Tuning a nanobody against a halobacterial sulfur transfer protein

The target, a Halobacteria sulfur transfer protein involved in thiamine biosynthesis: MRVTVDVKGETTHEIDLEELGTAGGSGGRSEPTYADLLGAVDLSPHEVSVLVDGRPVPEDQPVDSDEVTVLRLIKGGAA

The starting nanobody: QVQLVESGGGLVQAGGSLRLSCAASGSTSSIEMMGWYRQAPGKERELVAAIFVRVGITYYADSVKGRFTISRDNAKNTVYLQMNSLKPEDTAVYYCAAYQRSNGGMYWGQGTQVTVSS

This is the structural model for those sequences.
């Protein structure tokens, strides 16, 4: 499954969950989480909020959407 | 548990303004985000504006950017949505929401109707 990760105001990534599971050492035995997606794009769960359909999701939840929005939680950022 | 109570909705002419309020009560100390969502008839509920309460960062849907302003009164656990230059397309039920990671979900108010006439 290919997941579009839109880091709002920056860039969009395409992440293949099958490759992520293999690279993450999960080998298809466990489902990748939103934290795993963030790791693939070099983001910390502590610095961002992950939104699916406009709603925050816990980072330890298995990925269940092919479109993900990531908002950086930085003070004084430009629009 | 978190309880959210909205107020300030109503009928307004296009180009007008309204200010919505949402008071949060209950177990509010772990709220990470408060925001406003809206749902027009026959449409999905969509995010309008959010404030991440720890850092004060705000976010707006493109359709309202520059016209709506979200703000928060930390002492009262209250968020506001100032809606200026209203358009008929803004007609919807507006819901206050709060997100708590520890409970894994969103808390919703009962909604307040905003109707913008042509």
């Amino acid at each position: 499954m290919r997941v579009t990760v839109d880091v709002k105001g920056e860039t969009t990534h395409e992440i293949d969950l099958e490759e992520l599971g293999t690279a993450g050492g999960s080998g298809g035995r466990s489902e990748p989480t939103y934290a795993d997606l963030l790791g693939a794009v070099d983001l910390s769960p502590h610095e961002v909020s992950v939104l699916v359909d406009g709603r925050p999701v816990p980072e330890d939840q298995p990925v269940d959407s092919d479109e993900v929005t990531v908002l950086r939680l930085i003070k004084g950022g430009a629009a | 548990q978190v309880q959210l109570v909205e107020s300030g909705g109503g009928l307004v002419q296009a180009g007008g303004s309204l200010r919505l309020s949402c008071a949060a009560s209950g177990s509010t100390s772990s709220i990470e985000m408060m925001g406003w969502y809206r749902q027009a008839p026959g449409k999905e509920r969509e995010l309008v504006a959010a404030i991440f309460v720890r850092v004060g960062i705000t976010y707006y849907a493109d359709s309202v950017k520059g016209r709506f302003t979200i703000s928060r009164d930390n002492a009262k656990n209250t968020v506001y949505l100032q809606m200026n230059s209203l358009k008929p397309e803004d007609t919807a039920v507006y819901y206050c929401a709060a997100y708590q990671r520890s409970n894994g979900g969103m808390y919703w108010g009962q909604g307040t109707q905003v109707t913008v006439s042509s």

The site spans the target's strands around Ser49 and Leu71, the loop from Gly54 to Glu59, and the tail from Leu73 to Lys75. The nanobody meets it with its CDR loops and part of its framework. Residues are numbered sequentially along each chain, not by an antibody scheme.

All structures and binding outcomes here are computed predictions, not laboratory measurements. Each step mutates the best design so far and is compared with it.

Q: What does T28I/I57V do? The binder's Thr28, in CDR1, has no steady contact, while Ile57, in CDR2, rests on the target's Leu73, Ile74 and Lys75.

A: Predicted binding is about unchanged, and the starting design stays. Ile28 makes no steady contact either, and Val57 keeps only Leu73, so the lost packing appears to matter little.

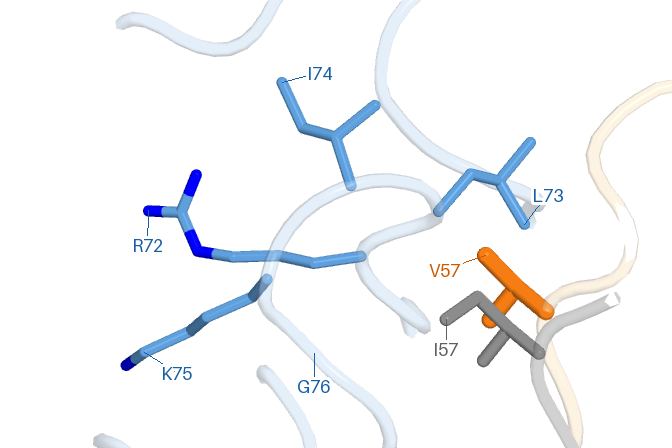
I57V beside target Leu73, Ile74 and Lys75, with the old side chain gray, the new one orange and the target's residues blue. These views use one predicted model apiece and draw its polar contacts as dashes; a bond that most other predictions lack is treated as absent in the text.

Q: What about Y59N in CDR2, where the tyrosine lies against the target's Leu71?

A: This is a better predicted binder and becomes the best design so far. Asn59 keeps the Leu71 contact and hydrogen-bonds to the target's Lys8, while framework Tyr37 gains packing on the target's Arg55. The small amide probably suits a spot between a greasy side chain and a charged one.

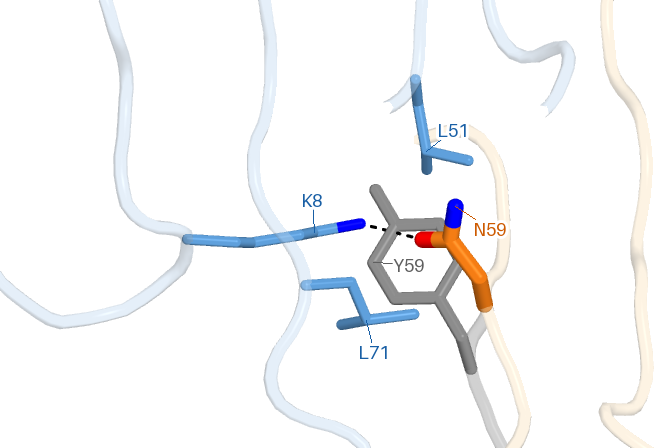
Y59N with target Lys8, Leu51 and Leu71.

Q: How does V55I/R101M fare? Val55, in CDR2, grazes the target's Leu73 and Lys75, and Arg101, in CDR3, forms a salt bridge with its Glu59.

A: It is a large predicted loss, with no reliable docking. Methionine cannot form the salt bridge, a plausible cause, though the larger Ile55 may contribute.

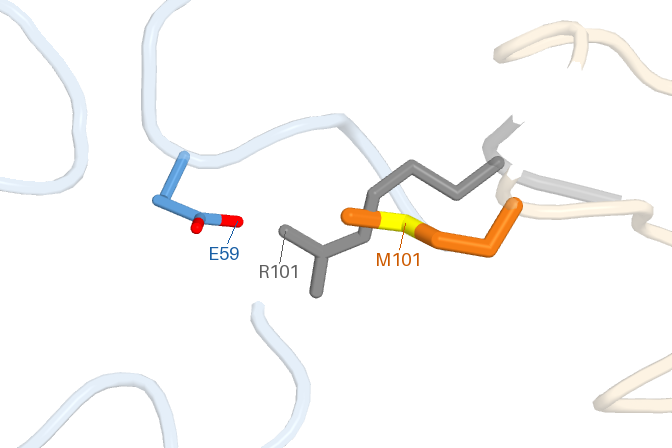
R101M, overlaid on the earlier design's pose, with target Glu59.

Q: And Y99W, which enlarges a CDR3 ring that sits on the target's Pro56?

A: The prediction is essentially level, and Tyr99 stays. Tryptophan covers Pro56 and extends to the target's Val57 and Pro58, but the extra surface brings no evident benefit.

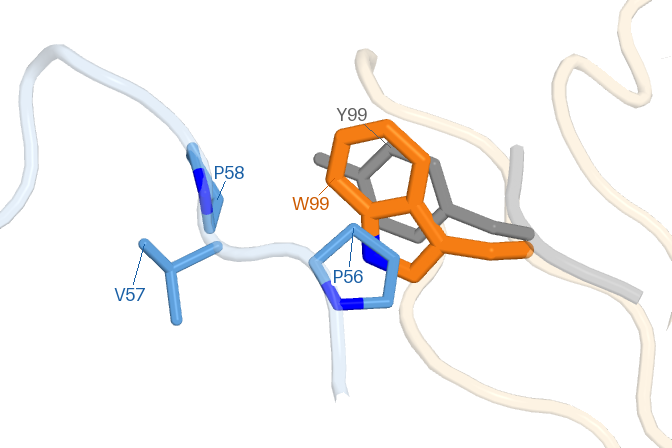
Y99W with target Pro56, Val57 and Pro58.

Q: What happens with G56E/I57E in CDR2? Gly56 just brushes the target's Lys75, and Ile57 now leans on Leu73 and Lys75.

A: The result is a much poorer predicted binder with no convincing placement. Although glutamates might seem to suit a lysine, they could put charge against Leu73, or the loop may need glycine's flexibility.

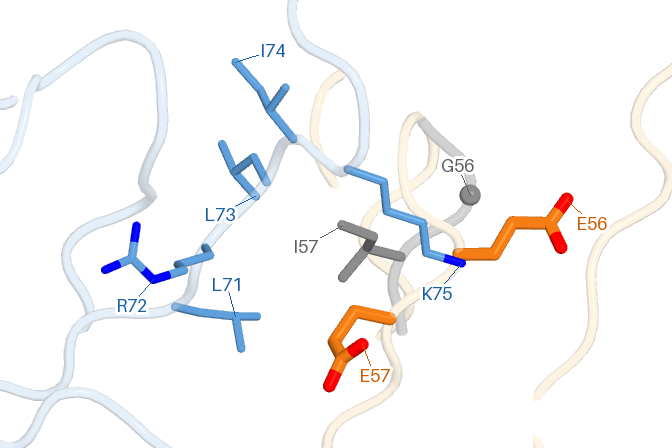
G56E/I57E with target Leu71 through Lys75.

Q: What if Y99R/R101L replaces both the ring on the target's Pro56 and the partner of its Glu59?

A: A large predicted loss follows, and the complex is uncertain. An arginine at 99 apparently cannot make up for losing the ring and the original salt bridge together.

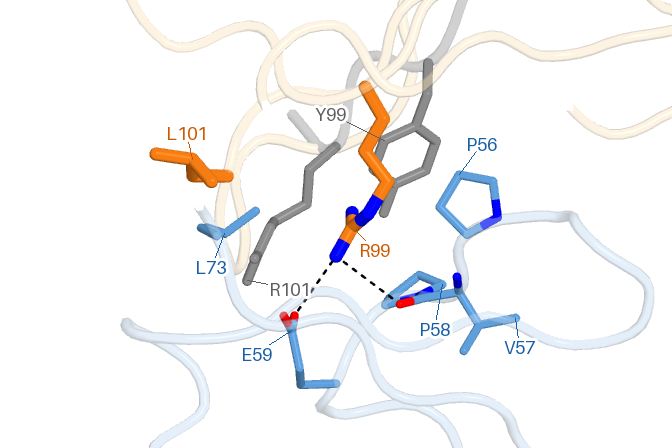
Y99R/R101L with target Pro56 through Glu59 and Leu73.

Q: How about F52Q/R101Q? Phe52, in CDR2, covers the target's Ser49, Leu71 and Leu73, while Arg101 pairs with Glu59.

A: This is a far poorer predicted binder, without a trustworthy pose. Glutamine is polar for a leucine patch and lacks the charge for a salt bridge, so either mutation could be responsible.

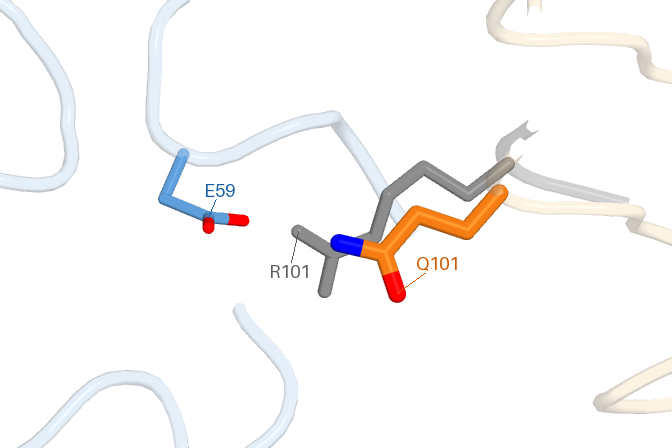
R101Q, overlaid on the earlier design's pose, with target Glu59.

Q: What does M33F do in CDR1, where methionine presses on the target's Pro56?

A: It brings a large predicted loss, and no dependable pose emerges. Aromatic rings often pack well on proline, but a rigid ring may not fit among the present neighbors as flexible methionine does.

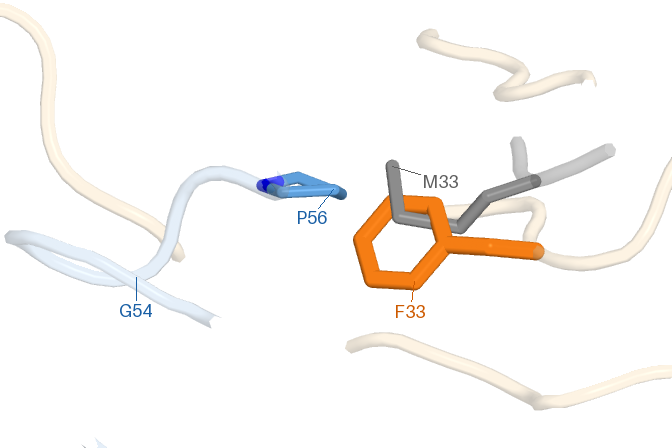
M33F with target Gly54 and Pro56.

Q: What comes of G56Q/Y99H, changing the glycine at the edge of the target's Lys75 and the tyrosine on its Pro56?

A: The predicted loss is large, and the docking is unresolved. Histidine offers proline a smaller, more polar ring, and Gly56 again gains a side chain, but the two effects cannot be separated.

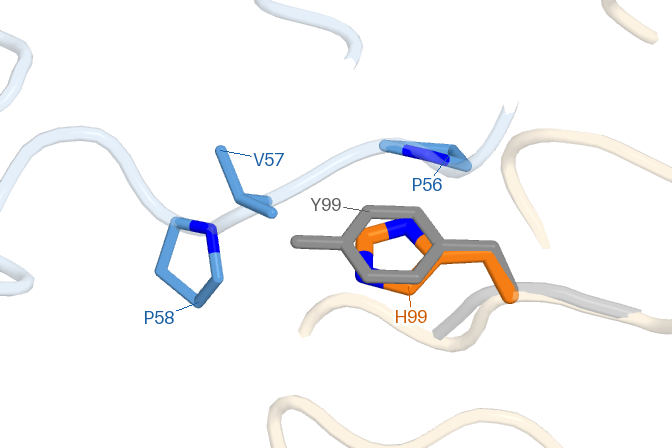
Y99H, overlaid on the earlier design's pose, with target Pro56, Val57 and Pro58.

Q: What about V55F/N59R? Val55 lightly meets the target's Leu73 and Lys75, while Asn59 bonds to Lys8 and touches Leu71.

A: This makes a much poorer predicted binder, lacking a credible pose. Arg59 would bring positive charge toward Lys8, and Phe55 may crowd the target's tail.

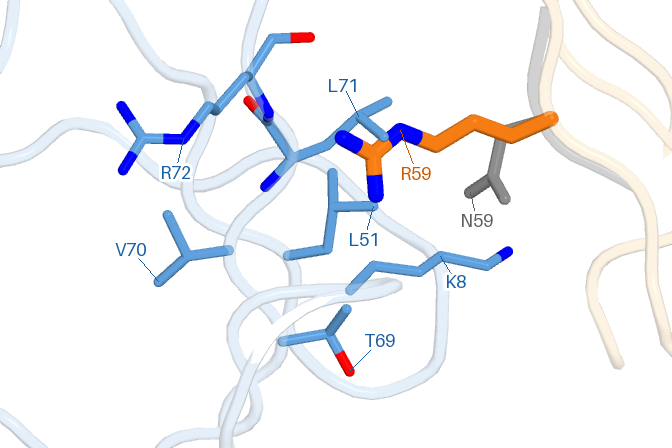
N59R, overlaid on the earlier design's pose, with target Lys8, Leu51 and Leu71.

Q: What does R101K do, keeping a positive charge opposite the target's Glu59?

A: It is a large predicted loss, with no settled placement. Charge alone seems insufficient, as lysine lacks arginine's reach and its flat spread of hydrogen-bond donors.

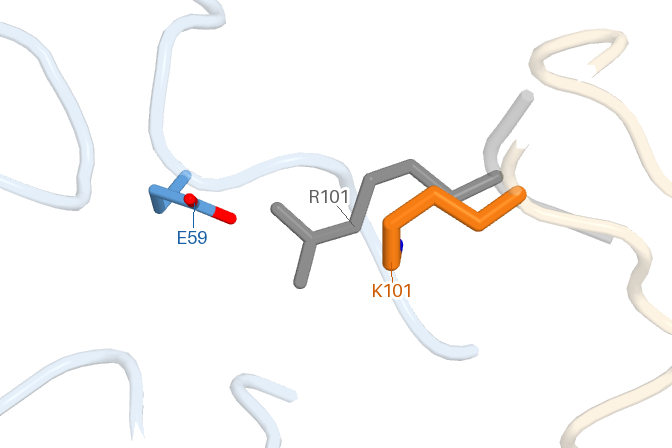
R101K, overlaid on the earlier design's pose, with target Glu59.

Q: And R101Y, which puts a ring in place of that same salt-bridging arginine?

A: This is a poorer predicted binder, again without a reliable pose. The drop is smaller than with lysine, which the contacts do not explain, but both results suggest a need for arginine's particular head group.

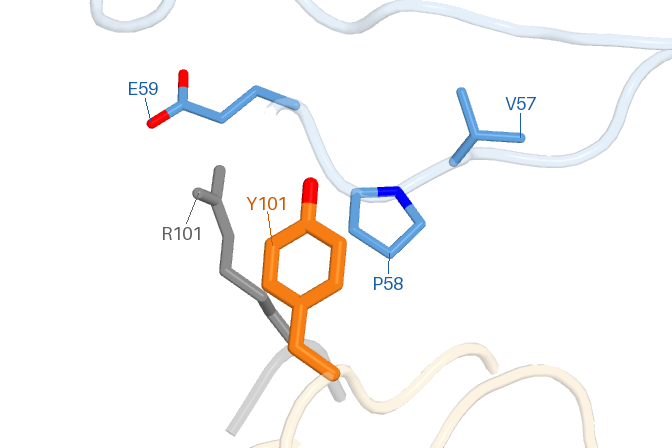
R101Y with target Val57, Pro58 and Glu59.

Q: How does M33F/F52V turn out? Met33 lies on the target's Pro56, and Phe52 on its Ser49, Leu71 and Leu73.

A: It is a large predicted gain and the new best design so far. Phe33 spans Ser49, Leu51 and Pro56, while Val52 holds both Leu71 and Leu73. The binder's Glu32 now hydrogen-bonds to Ser49 and touches Leu73, and Val55 reaches Ile74. Meanwhile, Ile57 leaves Leu73 and Lys75, and Asn59 loses its hydrogen bond to Lys8.

Since M33F alone was a predicted loss, shrinking residue 52 probably makes room for the ring at 33. F52V is never tested alone, so the gain belongs to the pair.

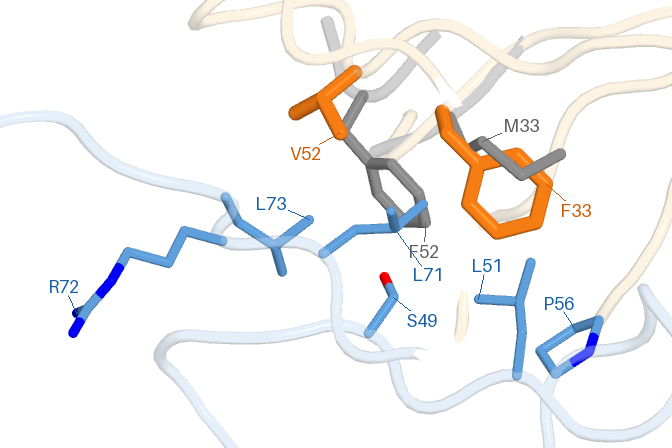
M33F/F52V, with the old binder overlaid on the new pose, beside target Ser49, Leu51, Pro56, Leu71 and Leu73.

Q: What follows from V52L/Y99F, with Val52 on the target's Leu71 and Leu73, and Tyr99 on its Pro56?

A: A large predicted loss, with the binder's position left uncertain. Leucine may bring back crowding beside Phe33, although the loss of Tyr99's hydroxyl could also matter.

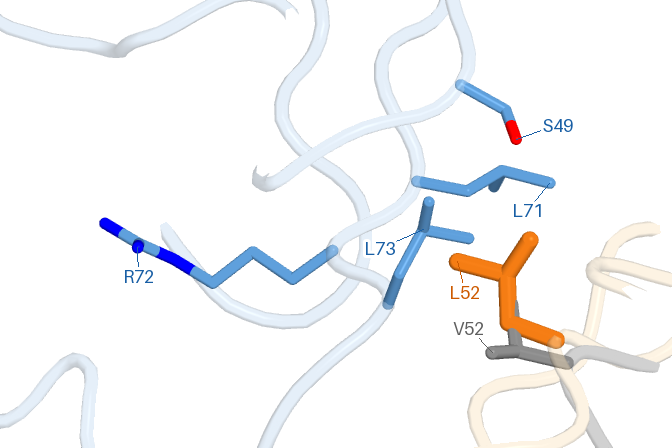
V52L, overlaid on the earlier design's pose, with target Ser49, Leu71 and Leu73.

Q: What about E32H/V52F? Glu32, in CDR1, bonds to the target's Ser49 and touches Leu73, while Val52 sits on Leu71 and Leu73.

A: The variant is a far poorer predicted binder, with no believable docking. Phenylalanines at both 33 and 52 again accompany a loss, consistent with crowding, but Glu32's hydrogen bond is also at stake.

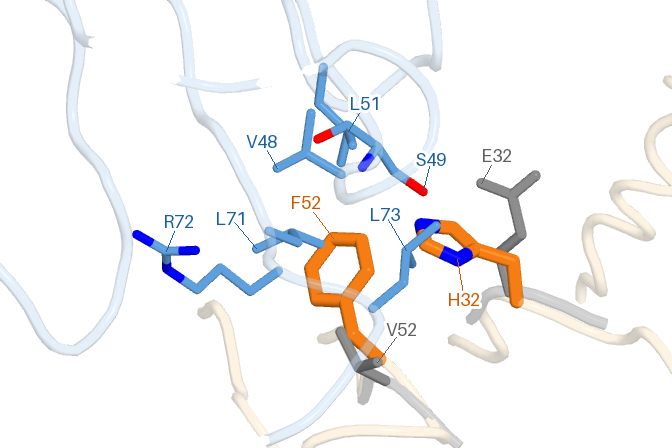
E32H/V52F, overlaid on the earlier design's pose, with target Ser49, Leu51, Leu71 and Leu73.

Q: How does F33L/V55M do? Phe33 covers the target's Ser49, Leu51 and Pro56, and Val55 lies along Leu73, Ile74 and Lys75.

A: It is a predicted loss. Met55 keeps valine's contacts and Asn59 regains Leu71, but Leu33 misses Leu51, and Glu32's bond to Ser49 disappears. Leucine may fill the hollow less well than a ring, though Met55 could share the blame.

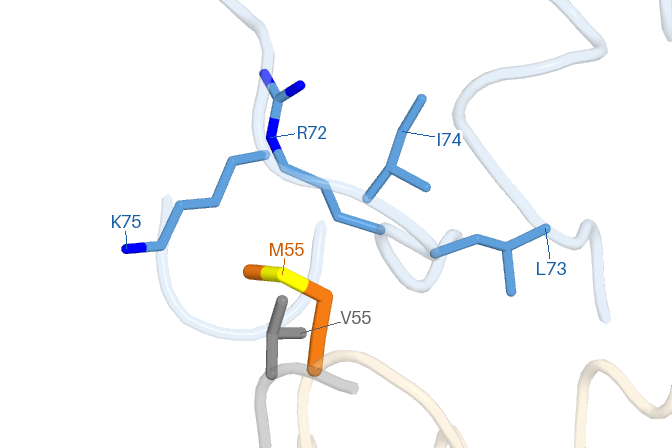
V55M with target Leu73, Ile74 and Lys75.

Q: And F33Q/V55A, at those same positions over the target's Ser49, Leu51 and Pro56 and along its tail?

A: Here the predicted loss is large. Gln33 hydrogen-bonds to Ser49 and keeps Pro56 but misses Leu51. Ala55 forms a backbone-to-backbone hydrogen bond with Leu73 and touches Leu73 and Ile74, but not Lys75. The new bonds apparently do not repay the lost nonpolar packing.

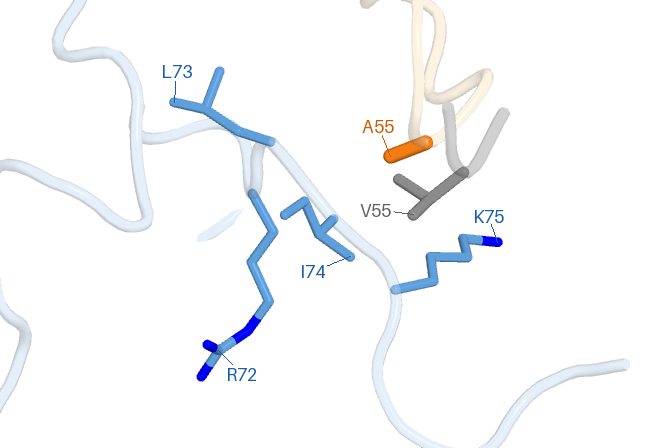
V55A with target Leu73, Ile74 and Lys75.

The best design overall carries M33F/F52V/Y59N. It is a far better predicted binder than the start, though its modelled interface is only moderately certain.

Its sequence: QVQLVESGGGLVQAGGSLRLSCAASGSTSSIEFMGWYRQAPGKERELVAAIVVRVGITNYADSVKGRFTISRDNAKNTVYLQMNSLKPEDTAVYYCAAYQRSNGGMYWGQGTQVTVSS

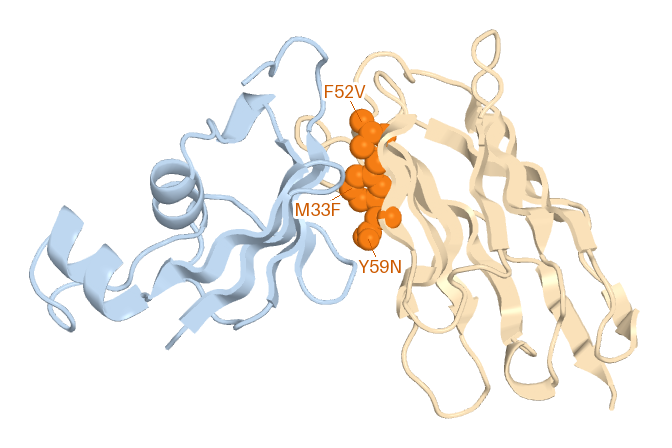
The final complex, with the target pale blue, the binder pale orange and side chains that differ from the start as orange spheres.

For this target, the predictions favor an aromatic ring at binder position 33, over Ser49, Leu51 and Pro56, paired with a small hydrophobic residue at 52 against Leu71 and Leu73. Around that core, Glu32 bonds to Ser49, Val55 follows the tail, and Asn59 sits by Lys8. Tyr99 covers Pro56 alongside Met106, and tryptophan at 99 did about as well when tried. Framework Tyr37, Leu47 and Trp108 meet the target's Gly54 and Arg55.

The predictions also favor keeping Arg101, which starts out paired with Glu59 and ends up hydrogen-bonded to the backbone of the target's Pro45 and Val48. They argue against replacing it, even with lysine, and against bulky residues at both 33 and 52. More tentatively, since these mutations came in pairs, they discourage polar residues on the nonpolar patch, a side chain at 56, and a positive charge at 59 facing Lys8.